Biochemist: The target is a TetR family transcriptional regulator from Rhodococcus: MTVTTSEQQEQARSARRASDGRRRRDLLEAATSCFGELGYEATTAQAITARAGVSRATFYAYFSSREEIFGAVAGQVCQELLDAQHLEGAIVDDLREVLRATTTAVITAYFRHGAIVGLVDHRARLDPAIGDLWSSVRERLVARYARFISRIAEAGEATPCAPPATVAQTLADAQLVGSARLASASDDERAQYISDMIVMSERLIGFT

The starting design is a 67-residue minibinder: MEEVVKILRELGVPEENIEDVASNVRNYKIFKKFGITLPEDYDDELIPLTKEQKKVLKKNGLSYAPL

Predicted starting complex, target first:
């Protein structure tokens, strides 16, 4: 009896946690769509709840404000940018192919999230919490890129045209700005941009 | 004098990796606040740390990644 009752109580708590997790994800999906379609200023709790099909009381059970849910949306997009740079189980023995695959993945992630990335970049100058997030994520992306370039040079496979940190920063900045410029471009134009950035990256890194 | 850098040197982390690891430690708190989680092996191909080095960092409140 007592053991069965404890199992029933734990099962009920687990089911409630799963339902809360699903509701939170549904709100985040609706918010991502609203921010991307309406921009930051026009996205309200009412717009988000209408999109998610829930009440405003439900919204405030999970998020205290538009600022808080935007932070969660920004975190998800930043997670995807960081994941794109880390190709688990990918080609780790061919450093040139790792560069090509990673460059493709990161620029593709910028294209996929272009509207939100643009909002995060803008809000970073207005909201110190978003500023801290964005600078830390960008610093991590650049540092990893710089370390990868250093490894290619240490392996004797390249002679970078400038210090690895400078090359990495230059390429990372170009990828962010270029992907934003091409946010409404055709699939063919985006594919060409990725191809061009790979060529330019190989030249600046100085593959032999 | 940065405490993280001192600890990393005492743990035997190669000098060429010190700044990268210290940078990762510094941004961990911000990542956690925004729900960003990275696997412990995220940078292993580039900045290898042993399980013991990671454990000592965690004990000192200097977690290199969320886990």
């Amino acid at each position: 009896m007592t053991v069965t009752t404890s199992e029933q109580q734990e099962q009920a708590r687990s089911a409630r946690r799963a339902s809360d997790g699903r509701r939170r994800r549904d709100l985040l999906e609706a918010a991502t769509s609203c921010f991307g379609e309406l921009g930051y200023e026009a996205t309200t709790a009412q717009a988000i709840t209408a999109r998610a099909g829930v009440s405003r009381a439900t919204f405030y059970a999970y998020f205290s404000s538009r600022e808080e849910i935007f932070g969660a949306v920004a975190g998800q997009v930043c997670q995807e940018l960081l994941d794109a740079q880390h190709l688990e189980g990918a080609i780790v023995d061919d450093l040139r192919e790792v560069l090509r695959a990673t460059t493709t993945a990161v620029i593709t992630a910028y294209f996929r999230h272009g509207a939100i990335v643009g909002l995060v970049d803008h809000r970073a100058r207005l909201d110190p919490a978003i500023g801290d997030l964005w600078s830390s994520v960008r610093e991590r992306l650049v540092a990893r890129y710089a370390r990868f370039i250093s490894r290619i040079a240490e392996a004797g496979e390249a002679t970078p045209c400038a210090p690895p940190a400078t090359v990495a920063q230059t390429l990372a900045d170009a990828q962010l700005v270029g992907s934003a410029r091409l946010a409404s471009a055709s699939d063919d134009e985006r594919a060409q941009y990725i191809s061009d950035m790979i060529v330019m990256s190989e030249r600046l890194i100085g593959f032999t | 004098m940065e405490e993280v850098v001192k600890i990393l040197r005492e743990l035997g982390v190669p000098e060429e990796n010190i700044e990268d690891v210290a940078s990762n430690v510094r941004n961990y708190k911000i990542f956690k606040k925004f729900g960003i989680t990275l696997p412990e092996d995220y940078d292993d191909e580039l900045i290898p740390l042993t399980k013991e080095q990671k454990k000592v960092l965690k004990k000192n409140g200097l977690s290199y990644a969320p886990l």

How does it sit?

Structural biologist: Every structure and outcome here is a computed prediction, with no assay behind it. The binder's second helix lies against target helices, with Phe31 on target Leu82, Ser136, Val137 and Arg140, and Phe34 on target Gly71, Ala129, Ile130 and Leu133. The following loop runs past target Gln79 and His86 toward Arg144 and Arg147.

Biochemist: Does swapping the binder's Phe31 to Ile and Leu46 to Gly impair binding?

Structural biologist: No, predicted binding improves, making this the incumbent. Ile31 covers only target Leu133 and Ser136, and Gly46, in the loop, gives up packing on target Arg144, Arg147 and Phe148. However, binder Asn27 gains hydrogen bonds to target Arg140 and the Ser136 backbone, and binder Ile36 reaches target Leu82. Smaller side chains may let the binder settle differently, though neither swap can be credited alone.

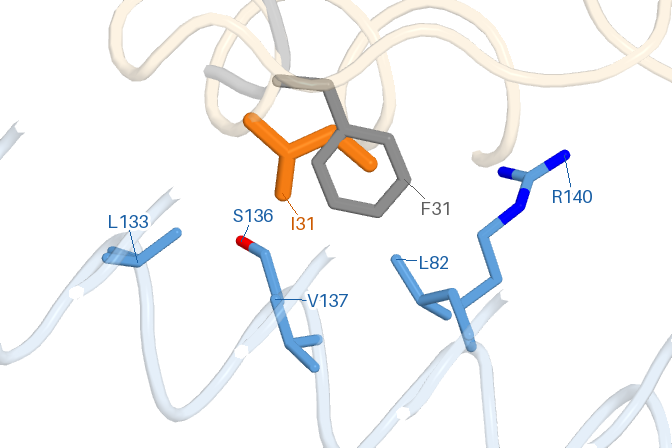
Phe31 to Ile near target Leu82, Leu133 and Ser136, with the old side chain gray, the new one orange and target residues blue. Throughout, dashed lines are the polar contacts of just the one model drawn; the text goes by what most predictions agree on, which may be fewer bonds.

Biochemist: Building on that, how does Asn27 to Lys with Ala65 to Gln compare?

Structural biologist: It is predicted to bind far more weakly. In the second helix, Lys27 trades both hydrogen bonds for a salt bridge to target Glu139. In the tail, Gln65 loses alanine's backbone hydrogen bond to target Arg140. The new charge pair apparently cannot compensate.

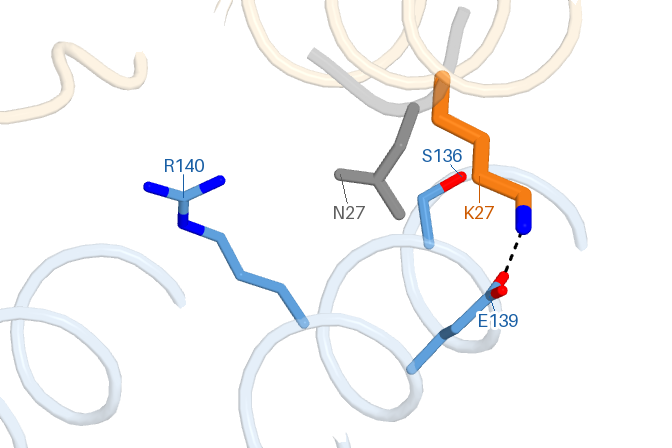
Asn27 to Lys beside target Ser136, Glu139 and Arg140.

Biochemist: What's the outcome of Asn27 to His, Ile36 to Ser and Tyr42 to His?

Structural biologist: A large predicted reduction, with no reliable placement of the binder. In the incumbent's loop, Ile36 rests on target Gly75, Cys78, Gln79 and Leu82, and Tyr42 on target His86. Serine would probably leave that largely nonpolar patch uncovered, but either histidine could share the blame.

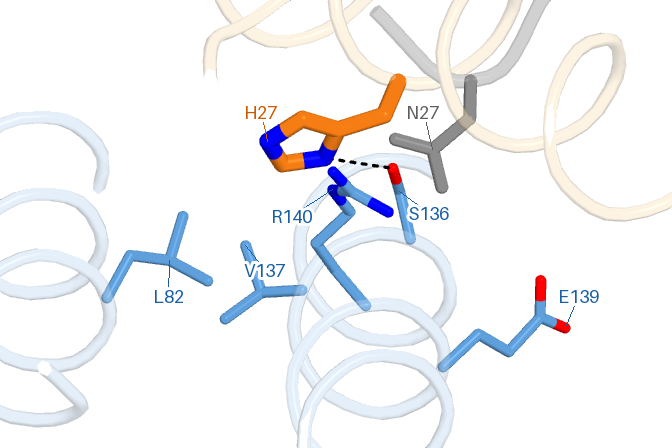
Asn27 to His near target Ser136 and Arg140.

Biochemist: Would Phe34 to Ile, Pro39 to Asp and Glu45 to Leu help or hurt?

Structural biologist: Hurt badly, by prediction, leaving the pose uncertain. Isoleucine may not fill the space Phe34 occupies against target Gly71, Ala129 and Leu133. The loop's Pro39 and Glu45 only graze target His86 and Arg147, respectively.

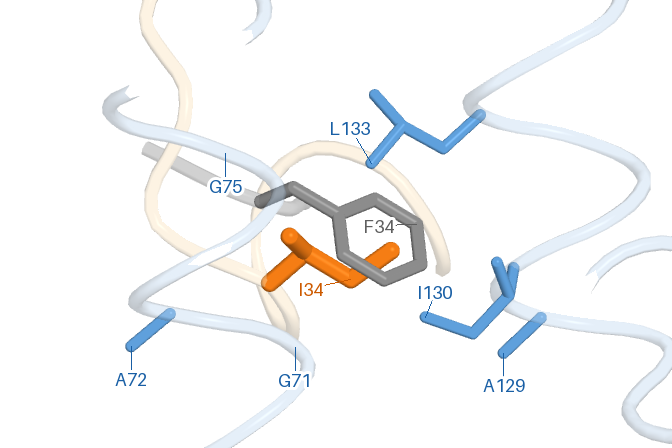
Phe34 to Ile among target Gly71, Ala129 and Leu133.

Biochemist: Would I regret ordering Phe34 to Met, Glu45 to Asp and Gly46 to Asp?

Structural biologist: Probably; predicted binding gets far worse, and no dependable complex emerges. Methionine is hydrophobic but lacks a flat ring, which may matter against target Gly71. Both aspartates replace residues that merely brush target Arg147.

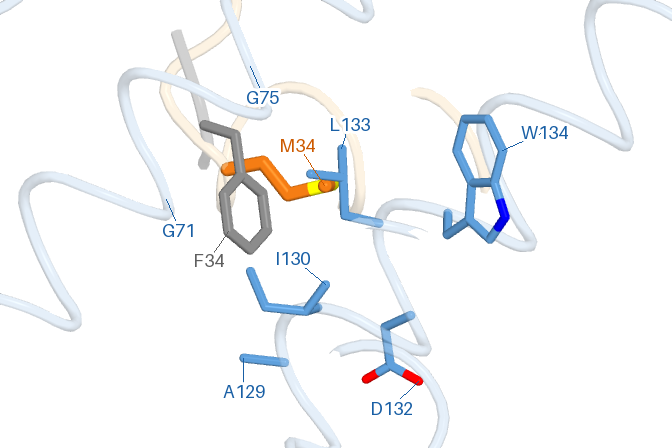
Phe34 to Met, laid onto the earlier design's pose, near target Gly71, Ala129 and Leu133.

Biochemist: Where does Ile31 to Asn, Leu38 to Met and Pro39 to Ile land?

Structural biologist: Far below the incumbent in the predictions, without a trustworthy pose. Asparagine puts a polar group where Ile31 meets target Leu133. The loop also loses Leu38, which rests on target Leu82 and Arg140, and its rigid proline. Any of these could matter.

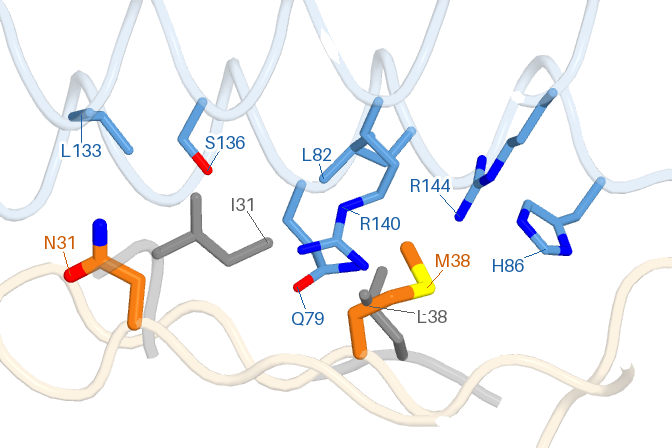
Leu38 to Met and Ile31 to Asn near target Leu82, Leu133 and Arg140.

Biochemist: Do Ile30 to Met and Leu67 to Ile impair binding?

Structural biologist: Yes, modelled binding is impaired. In the second helix, Met30 keeps target Asp132 but exchanges Ser136 for Leu133. At the binder's end, Ile67 keeps target Arg140, loses Ala143 and moves its backbone hydrogen bond from Arg144 to Arg147. Binder Asn27 and Ile31 also stop packing on target Ser136, suggesting a poorer fit there.

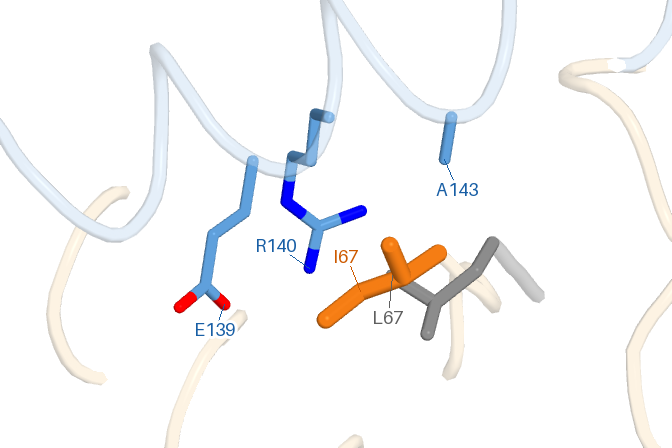
Leu67 to Ile near target Arg140 and Ala143, with the old binder laid onto the new pose.

Biochemist: How does Pro39 to Ile with Glu45 to Asp compare?

Structural biologist: It is expected to bind much more weakly, and its position is unresolved. Both original residues scarcely meet the target, so contacts don't explain this. Proline restricts the backbone and may hold the loop in shape.

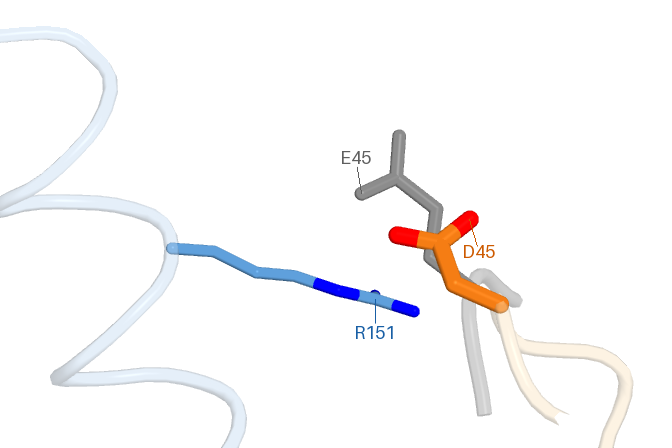
Glu45 to Asp with target Arg151.

Biochemist: What comes of Ile30 to Phe, Phe34 to Tyr and Leu38 to Pro?

Structural biologist: A large predicted reduction, with no convincing docked arrangement. A ring at binder position 30 might crowd target Asp132 and Ser136, while proline could distort the loop and uncover target Leu82. Tyrosine adds just a hydroxyl, but its effect can't be separated here.

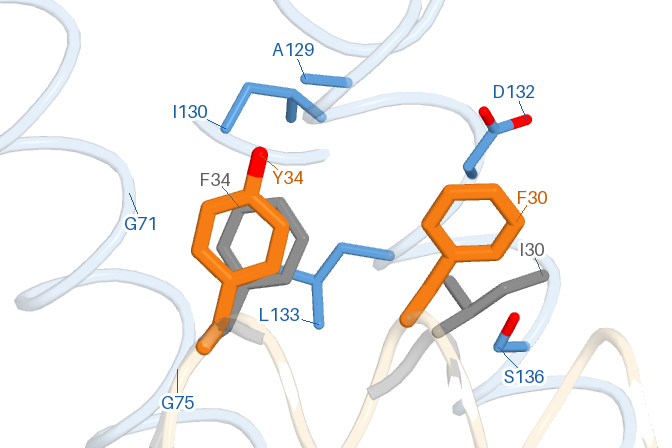
Phe34 to Tyr and Ile30 to Phe near target Gly71, Asp132 and Ser136.

Biochemist: Would Asn24 to Asp, Asn27 to Met and Gly35 to Lys help or hurt?

Structural biologist: The prediction is that they hurt greatly. In the second helix, Asp24 turns a glancing contact with target Arg140 into a salt bridge, but Met27 only packs on target Ser136 and Arg140, lacking asparagine's hydrogen bonds. The loop's Lys35 just skims the target, and binder Ile36 loses target Leu82. Again, a salt bridge seems insufficient.

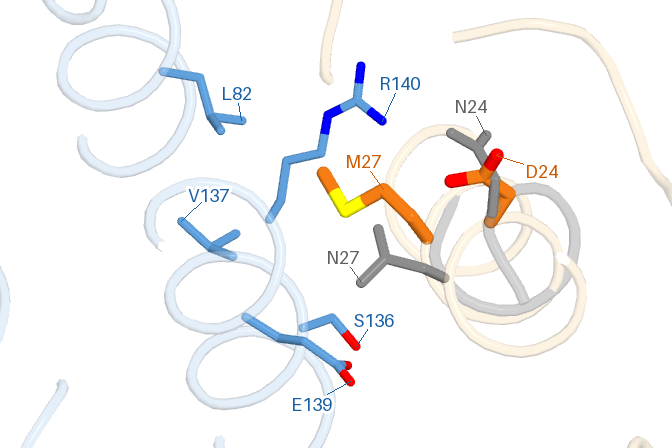
Asn27 to Met and Asn24 to Asp near target Ser136 and Arg140.

Biochemist: Would I regret Phe34 to Tyr with Tyr42 to Phe?

Structural biologist: Not really; predicted binding is about unchanged, and the incumbent stays. Tyr34 keeps target Gly71 and Leu133 and hydrogen-bonds to the Ala129 backbone, while Phe42 lets go of target His86. Gains and losses could cancel, but tyrosine looks tolerable at 34. Binder Asn27's bond to target Arg140 also disappears, so it may be dispensable.

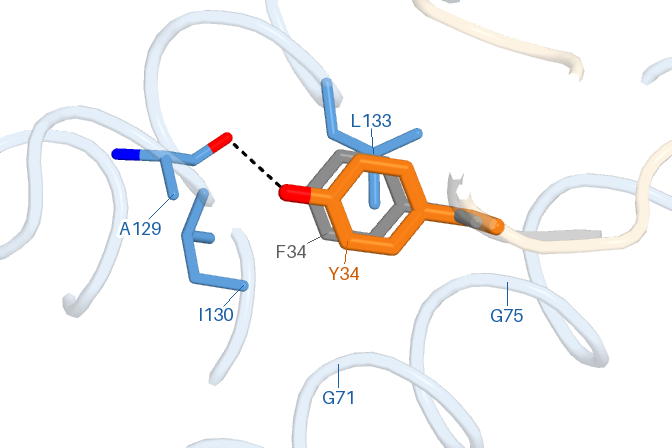
Phe34 to Tyr beside target Gly71, Ala129 and Leu133.

Biochemist: Where does Asn24 to Tyr with Phe34 to Met land?

Structural biologist: Far below, as modelled, and the binder cannot be placed with confidence. Asn24 hardly contacts target Arg140, so losing the ring against target Gly71 and Leu133 is a natural suspect, though the bulky Tyr24 could also be responsible.

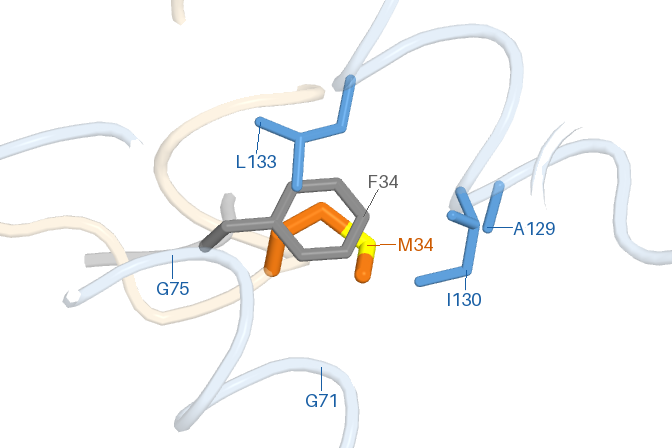
Phe34 to Met near target Gly71, Ala129 and Leu133.

Biochemist: Do Asp43 to Glu, Glu45 to Ala and Gly46 to Asp impair binding?

Structural biologist: No, computed binding improves, and this becomes the incumbent. None of the three new loop residues holds a steady target contact, and the light touches on target Arg147 vanish. Binder Ile31 gains target Val137, but contacts otherwise explain little. The loop's shape may be affected.

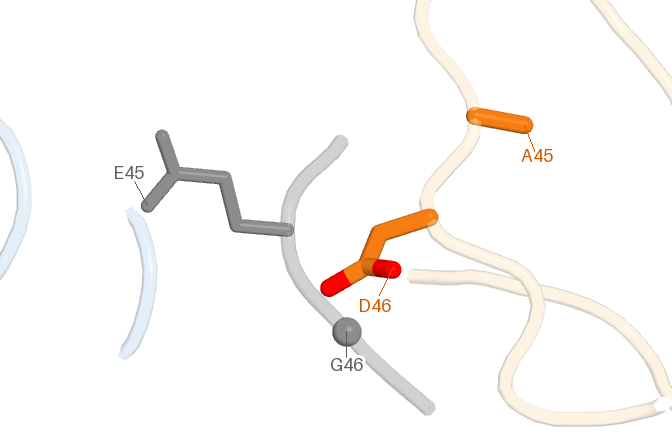
Glu45 to Ala and Gly46 to Asp, with the old binder laid onto the new pose and no target residue close enough to draw.

Biochemist: Against that incumbent, how does Phe34 to Lys with Leu67 to Trp bind?

Structural biologist: Far more weakly by prediction, with no credible pose. Lysine would bring a charge into the nonpolar patch around target Leu133, and tryptophan may be too large for Leu67's place on target Arg140 and Ala143.

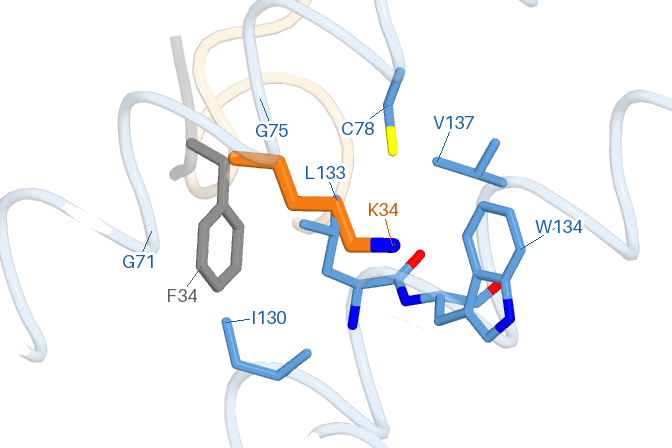
Phe34 to Lys, laid onto the earlier design's pose, near target Gly71, Ile130 and Leu133.

Biochemist: What's the outcome of Asn24 to Tyr with Pro39 to Thr?

Structural biologist: A large predicted reduction. Tyr24 only grazes target Arg140 and Ala143, and Thr39 loses proline's faint contact with target His86. Elsewhere, binder Ile31, Leu38 and Leu67 lose target Val137, Leu82 and Ala143, respectively, suggesting that these peripheral swaps disturb the central packing.

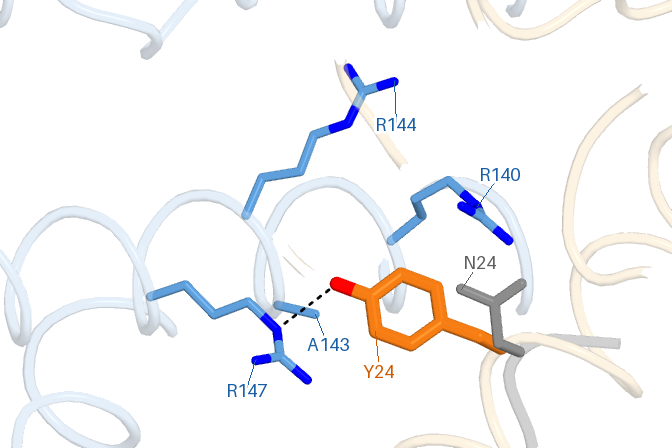
Asn24 to Tyr near target Arg140 and Ala143.

Biochemist: Which design comes out best?

Structural biologist: The one carrying Phe31 to Ile, Asp43 to Glu, Glu45 to Ala and Leu46 to Asp, by way of glycine. It is predicted to bind far better than the start, with a confidently modelled interface: MEEVVKILRELGVPEENIEDVASNVRNYKIIKKFGITLPEDYEDADIPLTKEQKKVLKKNGLSYAPL

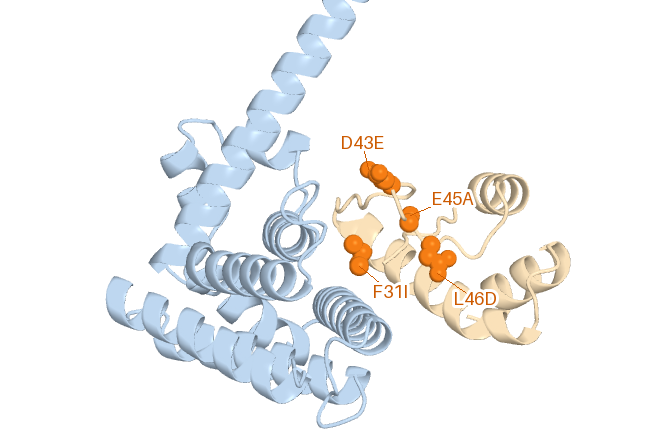
The whole final complex, with the target pale blue, the binder pale orange and side chains that differ from the start as orange spheres.

Biochemist: So what does this target want?

Structural biologist: Every trial combines swaps, so individual preferences are inferences. The predictions favor an aromatic ring at binder position 34, against target Gly71, Ala129 and Leu133. They favor branched hydrophobic side chains around it: Ile30 on target Asp132, Ile31 on target Ser136 and Val137, and Ile36 and Leu38 around target Leu82, with Leu67 farther along on target Arg140 and Ala143.

Binder Asn27 supplies a small amide for the target's Ser136 backbone, while the backbones of binder Thr37, Ala65 and Leu67 hydrogen-bond to target Gln79, Arg140 and Arg144, respectively. The best design needs no steady contact from binder positions 43, 45 or 46.

The predictions argue against losing the ring at 34, replacing Pro39 or Asn27, putting tyrosine at 24 or polar residues at 31 or 36, and trading hydrogen bonds and packing for a salt bridge.